A leucine on a helix offered a hydrophobic foothold among the polar and charged side chains of this site. It belonged to subunit IIB of a PTS sugar transporter from Leuconostoc, and the binder set against it was a nanobody (VHH).

Target sequence: MAMGNKKLLLVGDQTPTITRLVSAIKKAATAQEKSYTIVVTSHSHVDEQLRAVQPDIVLLTPQLAYLKAEMQRQTDEFGVPLAVIKLSDYTQMTGANILLTAEQMIIT

Starting nanobody: QLQLVESGGGLVQAGGSLRLSCTASGSIYSAGWFRQGPGKEREFVAYIKWSGGSTYYADSVKGRFTISRDNAKNTLYLQMNSLKSEDTAVYYCAATEFEDDTNPVWGKGTRVTVSS

In silico complex, binder last:
Amino acid sequence: MAMGNKKLLLVGDQTPTITRLVSAIKKAATAQEKSYTIVVTSHSHVDEQLRAVQPDIVLLTPQLAYLKAEMQRQTDEFGVPLAVIKLSDYTQMTGANILLTAEQMIIT
Amino acid sequence: QLQLVESGGGLVQAGGSLRLSCTASGSIYSAGWFRQGPGKEREFVAYIKWSGGSTYYADSVKGRFTISRDNAKNTLYLQMNSLKSEDTAVYYCAATEFEDDTNPVWGKGTRVTVSS
């Protein structure tokens, strides 16, 4: 049985924190029998990665929330939904909540 | 409309201590400190949930920095001990008024410079 594969563009620095966040999201996806490809990029390369990856959803880390309006303009151009990860989910690594947020945005 | 003002930044020698303050003009659900070093993206430092006082820290500051709050003064603090040169940054406080807010209000920042 083939499971759907979704592509998630995560905007934030490549740090140990973001590596742990990616792992938490993948673990939650596996627990729900879903497959996600997760690509991490800095905010300065989002336009480039929108073209290259063609993601189903863009997630912005909360330390970059001040860039939301700028990021929204870019994601709107490509017809891709954007969500900001809640600060509590980011700090607590609640991968299931982050995944739920992403999937709700993709459906709508 | 929530407004945040940071203070307490300055120049300090490595190994020293500094306390940052952030005064809020309105209700806070949660708050935190972030920092931006030269040529870097803004990174998470510490977080506190206003009710109950649950705290979380970035690995790089755990054991050295302490976030706290004073309800009476509506003020967030960051006690920074054992400072290192890599702690040099502009420090920003951020706060949300509601649990579901995904767009925190930010202060203008206060500069911390750690000299060796």

All structures and binding outcomes here were computed predictions, and none was measured. Numbering runs sequentially along each chain and follows no antibody scheme.

In the starting model that leucine, target L87, lay against binder F34 and Y47, while binder F44, Y47 and Y56 gathered around target T91. Each step made one or more replacements in the incumbent, the best nanobody so far, and was judged against it.

## Step 1: Y47L/P104K

Binder Y47 rested on target L87 and T91, while P104 only grazed target A65. Replacing both was predicted to be damaging, and the starting design stayed. The variant could not be placed reliably on the target. Loss of the broad aromatic face was a plausible cause, though the lysine may have contributed.

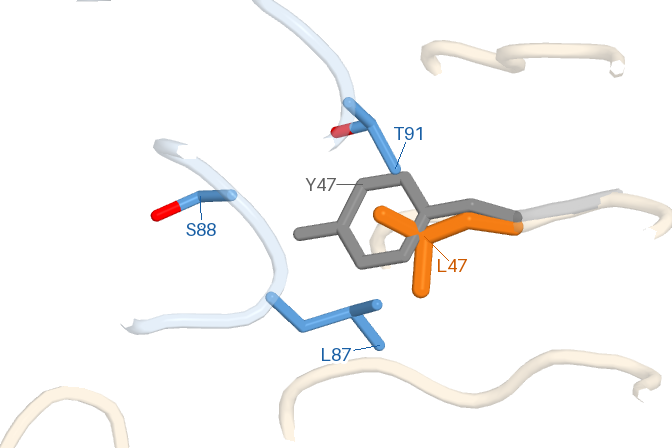
Y47L laid onto the earlier pose beside target L87, S88 and T91, with the old side chain gray, the new one orange and target residues blue. Each close-up shows one of several predicted models, with close polar atoms joined by dashes; the text goes by what most predictions agree on, which may be fewer bonds.

## Step 2: I28T/T96I/T102D

Of these three binder residues, only T102 had a steady partner, target V84. The combination was predicted to be damaging and was dropped. No dependable binding geometry emerged, so contacts could not show which replacement was responsible.

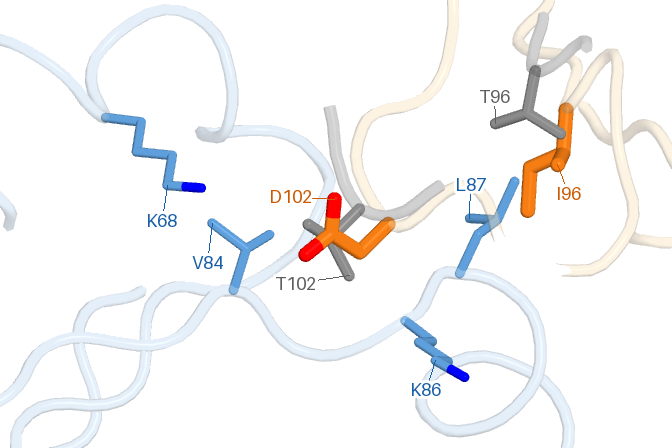
T102D and T96I with target K68, V84, K86 and L87.

## Step 3: T102E/N103M

Binder T102 lay against target V84, and N103 brushed target A65. The pair was predicted to be tolerated, with no gain to displace the incumbent. E102 kept the V84 contact and formed a salt bridge with target K68, while M103 settled on A65. The added contacts may have repaid only the cost of ordering two flexible side chains.

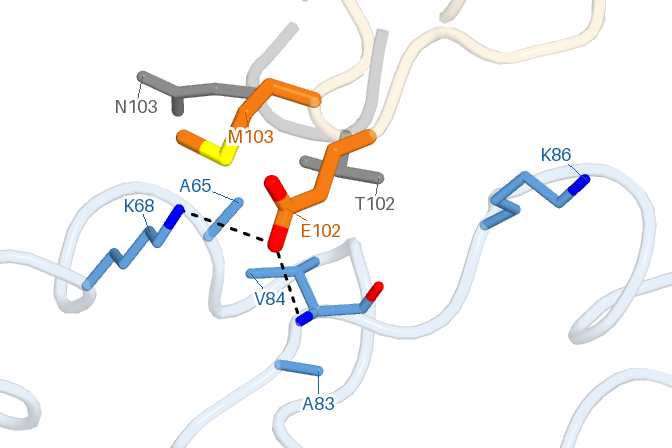
T102E and N103M near target A65, K68 and V84.

## Step 4: S54I/N103D

Binder S54 had no regular contact with the target, and N103 scarcely reached target A65. The prediction was essentially neutral, and neither replacement was kept. I54 found no partner, whereas D103 paired with target K68. A surface salt bridge often yields little because both charges must shed water, which may have applied here.

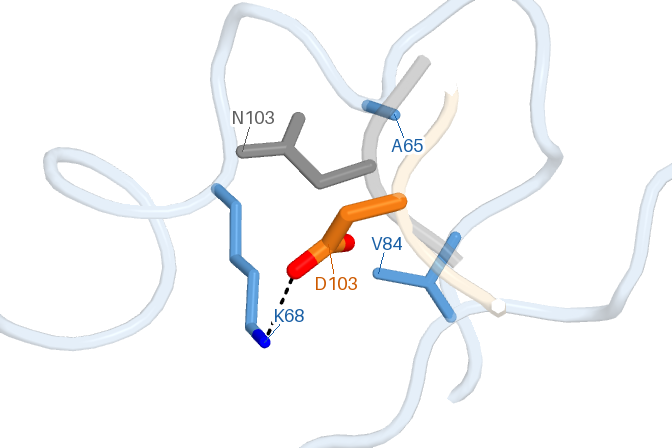
N103D with target A65, K68 and V84.

## Step 5: Y47V

This replacement changed only the binder tyrosine that covered target L87 and T91. It was predicted to be damaging, and Y47 stayed. As in step 1, the model gave no trustworthy pose. With the position now isolated, the likely explanation was that a small aliphatic side chain could not span the surface covered by the ring.

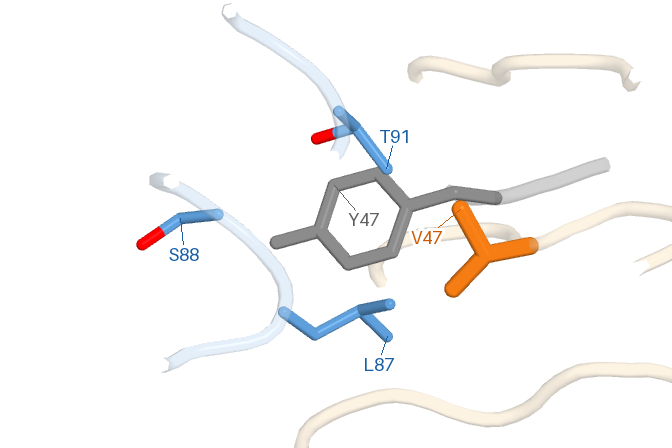
Y47V beside target L87, S88 and T91.

## Step 6: S30E/N103D

Binder S30 lacked a steady partner, and N103 made only glancing contact with target A65. Together the replacements were predicted to be advantageous, and the variant became the incumbent.

E30 reached target L87 and S88 and hydrogen-bonded to the S88 backbone, while D103 bridged to target K68. Elsewhere, binder E99 gained a backbone hydrogen bond to target K86, and binder P104 and W106 met target A65 and P62, respectively. Binder E41 lost its bond to the backbone of target D13. Since N103D had brought no gain in step 4, the longer reach of glutamate probably mattered, although the two acids may have worked together.

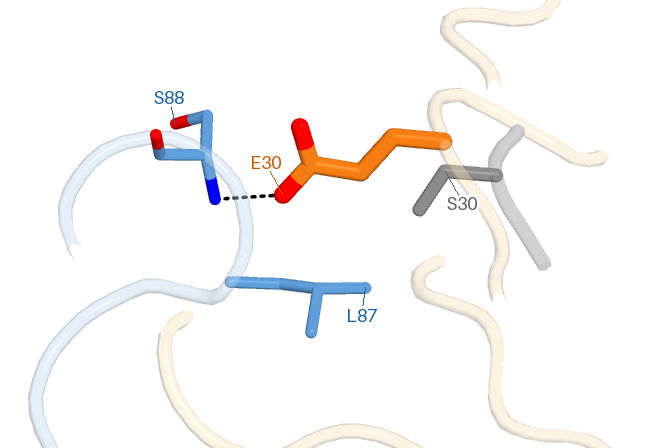
S30E beside target L87 and S88.

## Step 7: S54I/F98S/T102S

Binder T102 now leaned on target K86, while S54 and F98 had no lasting contacts. All three replacements together were predicted to be tolerated, leaving the incumbent in place. I54 and S98 remained unengaged, and S102 only skimmed target V84 and K86. The salt bridge from binder D59 to target R20 disappeared, suggesting that it was dispensable.

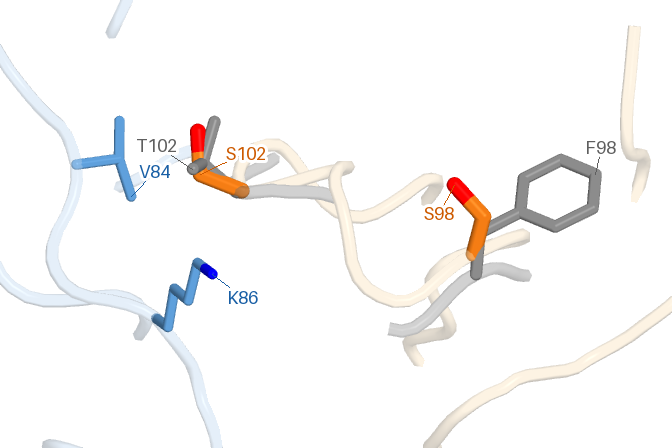
T102S and F98S with target V84 and K86.

## Step 8: A31I/G32Y

Binder A31 and G32 each lay just within reach of target L87. Enlarging both was predicted to be damaging, and the variant was set aside. I31 made no steady contact, but Y32 pressed against target L87, S88 and T91 and bonded to the S88 backbone. The pose shifted, separating binder E30 from L87 and binder F34 from target Q63. The added bulk seemed to win its contacts at the expense of the existing fit.

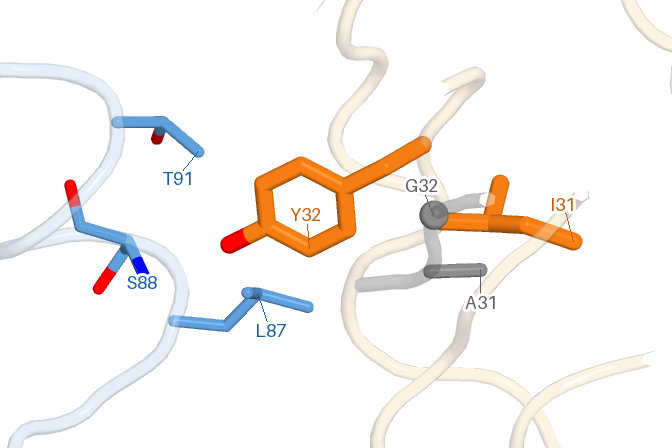
G32Y and A31I near target L87, S88 and T91.

## Step 9: D101Y/P104L

Binder D101 lightly touched target K86, and P104 sat on target A65. This pair was predicted to be advantageous and was carried forward. Y101 had no steady partner, while L104 packed against target P62, which binder W106 relinquished. A nonpolar fit between leucine and the proline ring was a plausible source of the gain, though neither replacement was tested alone.

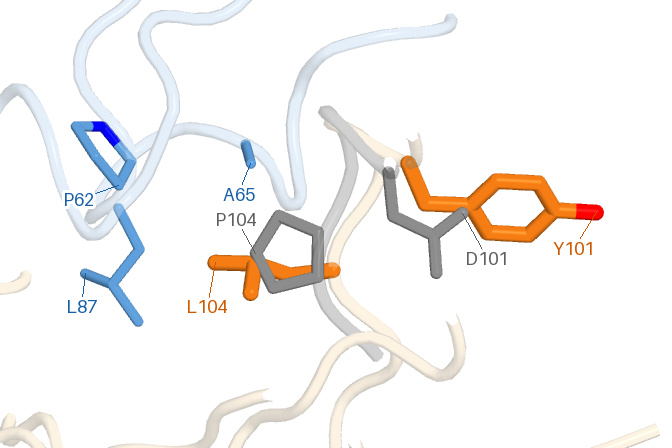
P104L and D101Y with target P62, A65 and L87.

## Step 10: Y56K

The ring of binder Y56 lay across target T91 and Q92. Lysine in its place was predicted to be advantageous, giving a new incumbent. K56 retained only the T91 contact, so the contacts did not readily explain the improvement. This edge of the site may have accommodated an aliphatic chain more easily than a rigid ring.

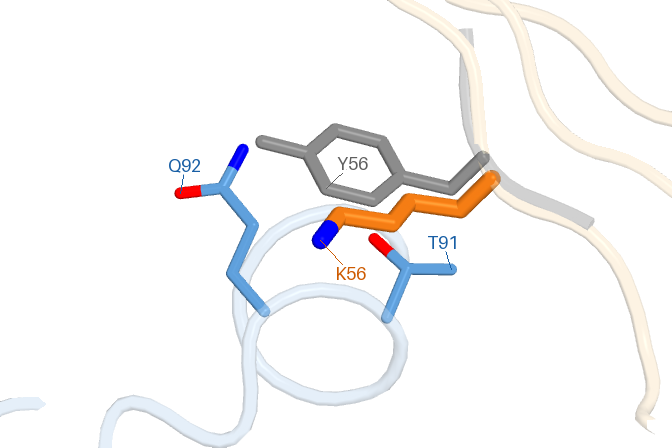
Y56K beside target T91 and Q92.

## Step 11: E30K/T102S

In this incumbent, binder E30 only brushed target L87 and S88, and T102 rested on target K86. The replacements were predicted to be severely damaging and were rejected. No reliable pose remained. Because T102S had been tolerated within step 7, suspicion fell on the charge reversal: lysine could not accept the hydrogen bond that glutamate had made in step 6.

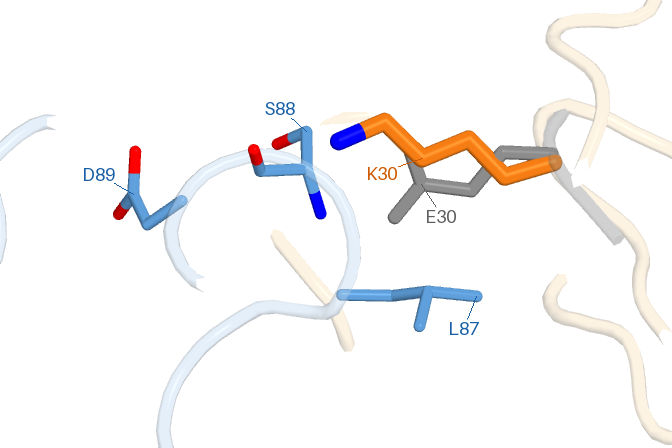
E30K laid onto the earlier pose near target L87, S88 and D89.

## Step 12: Y47F/K56F

Binder Y47 covered target L87, S88 and T91, and K56 also touched T91. Phenylalanine at both positions was predicted to be damaging, so the incumbent held. Both rings kept their predecessors' partners, although binder T102 lost target K86. The cost could have come from the missing hydroxyl at 47 or the return of a ring at 56, and the contacts did not distinguish them.

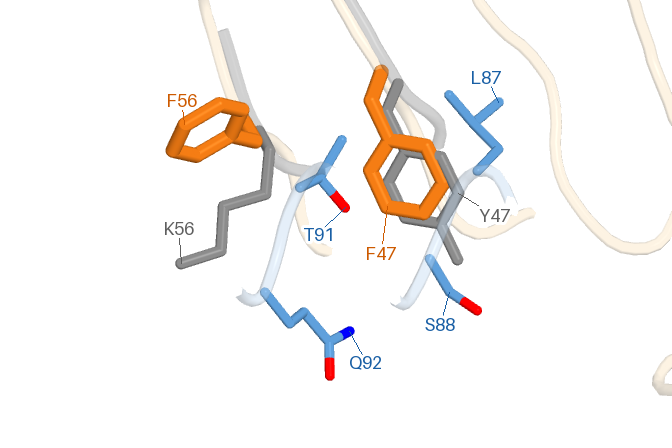
Y47F and K56F with target L87, S88, T91 and Q92.

## Step 13: K56V/F98Y/Y101D

Binder K56 lay against target T91, whereas F98 and Y101 had no stable partners. The set was predicted to be advantageous, and all three replacements entered the incumbent. V56 kept the T91 contact, Y98 stayed unengaged, and the restored D101 grazed target K86. Compact valine may have been cheaper to immobilize than lysine, or aspartate may have suited the nearby positive charge. The tyrosine introduced in step 9 was evidently not required.

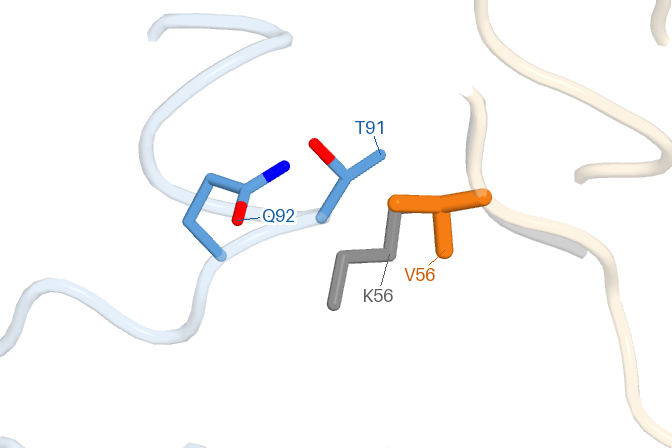
K56V beside target T91 and Q92.

## Step 14: D101E/T102Q/L104F

Binder D101 and T102 skimmed target K86, T102 also brushed target V84, and L104 lay on target P62 and L87. Enlarging all three was predicted to be damaging, and none was retained. E101 had no steady contact, Q102 bonded to the V84 backbone, and F104 added target A65. However, binder E99 lost its backbone hydrogen bond to K86, suggesting that the larger residues unsettled the loop.

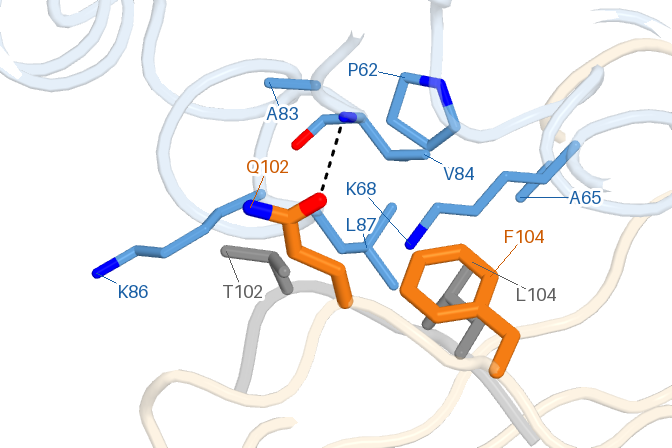
L104F and T102Q among target P62, A65, V84, K86 and L87.

## Step 15: D103S/L104Y

Binder D103 held the salt bridge to target K68, next to L104 on target P62 and L87. The variant was not adopted, as the pair was predicted to be damaging. S103 hardly reached K68, and Y104 gave up P62 while bonding to the L87 backbone. A new salt bridge from binder D100 to target K86 apparently failed to offset the losses.

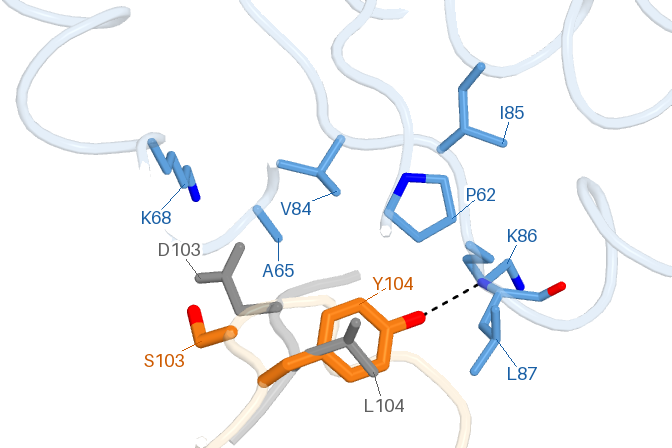
L104Y and D103S among target P62, K68, K86 and L87.

## Step 16: E30Y

Binder E30 by now nestled against target S88, hydrogen-bonding to both its backbone and its side chain. This single replacement was predicted to be severely damaging, and glutamate stayed. Y30 still touched S88 but made neither bond. The links from binder E99 to target K86 and from binder D103 to target K68 also vanished. The carboxylate therefore seemed to act as an anchor that aligned other parts of the interface.

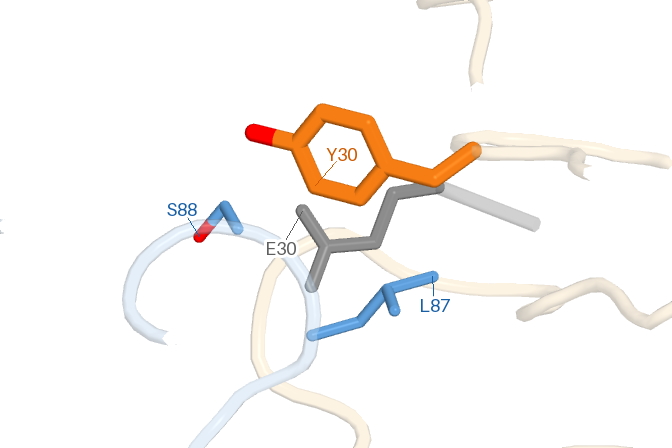
E30Y beside target L87 and S88.

## Step 17: G32S/D101N

Binder G32 and D101 made only faint contact with target L87 and K86, respectively. The replacements were predicted to be strongly damaging and were discarded. S32 pressed on L87, and N101 had no steady partner. Binder E41, R42 and V56 lost their packing against target H43, Y66 and T91, respectively. As in step 8, a side chain at 32 may have prevented close seating, though the lost charge at 101 could also have mattered.

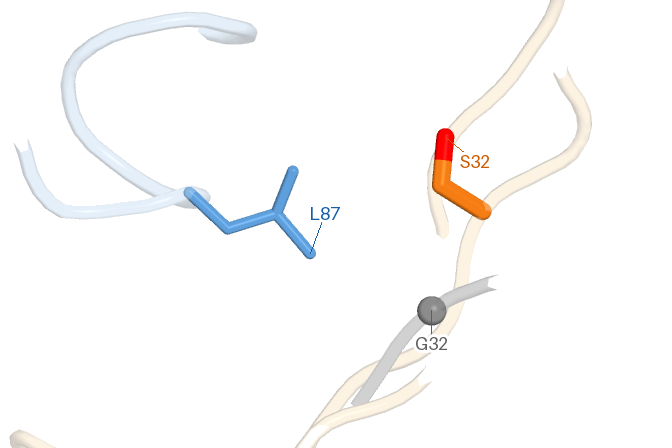
G32S beside target L87.

## Step 18: E30S/V56Y

Binder E30 gripped target S88, and V56 rested on target T91. Restoring the starting residues was predicted to be damaging, and the incumbent stood. S30 lost steady contact with the target, and binder E99 again lost its bond to target K86. Y56 kept T91 and hydrogen-bonded to target R20, which probably could not make up for the missing anchor.

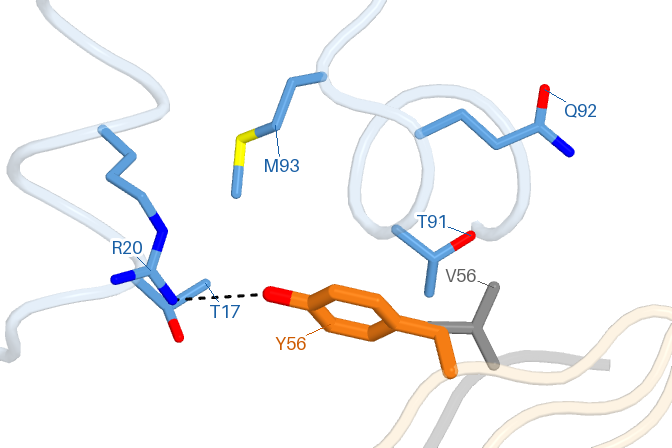
V56Y near target R20, T91 and Q92.

## Step 19: E30Y/Y47V

Binder E30 bonded to target S88, while Y47 spread over target L87, S88 and T91. Changing both was predicted to be severely damaging, and neither change was kept. Y30 touched S88 without hydrogen bonds, and V47 reached only T91. Binder E99 and D103 lost their links to target K86 and K68. Each replacement had been unfavorable alone, so both probably contributed.

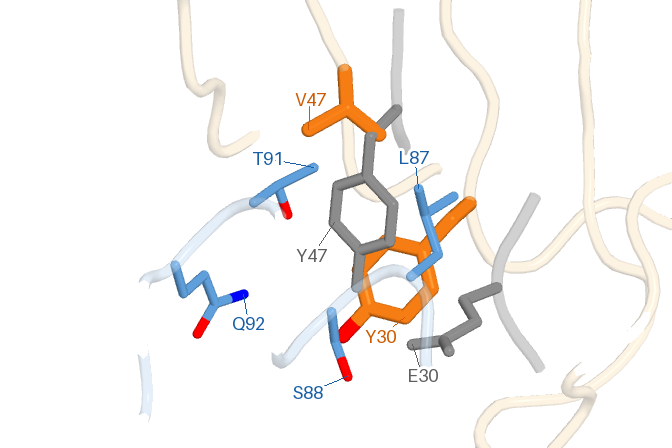
Y47V and E30Y with target L87, S88, T91 and Q92.

## The resulting design

The best design overall was the incumbent from step 13, which differed from the start by S30E/Y56V/F98Y/N103D/P104L. It was predicted to bind far better than the starting nanobody, and its interface was modelled with confidence.

Final nanobody: QLQLVESGGGLVQAGGSLRLSCTASGSIYEAGWFRQGPGKEREFVAYIKWSGGSTVYADSVKGRFTISRDNAKNTLYLQMNSLKSEDTAVYYCAATEYEDDTDLVWGKGTRVTVSS

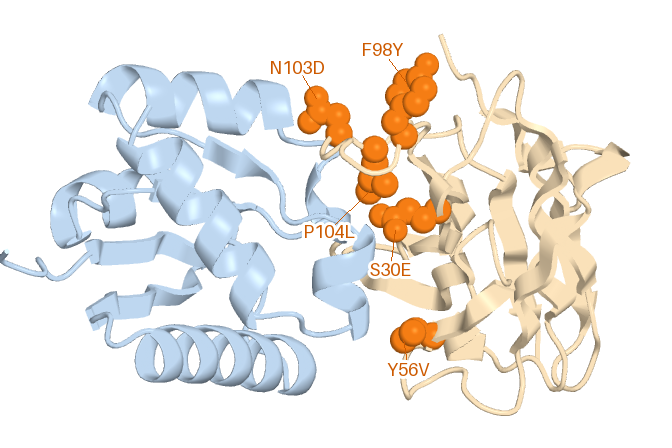
The whole final complex, with the target pale blue, the binder pale orange and the side chains that differ from the start as orange spheres.

## What the target favored

The predictions favored a binder that covered the target's helical stretch from L87 to T91 and secured it with polar contacts. At binder position 30 they favored glutamate, which had the reach and the acceptor atoms to engage both the backbone and the hydroxyl of target S88. At 47 they favored tyrosine, spread over target L87, S88 and T91.

Less directly, because the evidence came mostly from combined replacements, they favored a non-aromatic residue such as valine at binder 56, leucine at 104 against target P62 and L87, and aspartate at 103 opposite target K68. Several binder residues that were never varied completed the interface: F34 on target P62 and Q63, F44 on target Y90 and T91, E41 bonded to target H43 and Y66, R42 and W106 on that same tyrosine, and E99 with its backbone bond to target K86.

The changes to avoid in the binder were lysine, tyrosine or serine at 30 and an aliphatic residue at 47. Variants that added a side chain at G32 or an aromatic ring at 56 or 104 also fared worse, whereas positions 54 and 98 appeared permissive. New contacts were a poor guide on their own, and the predictions generally favored preserving the fit around target K86, L87 and S88 over adding interactions that disturbed it.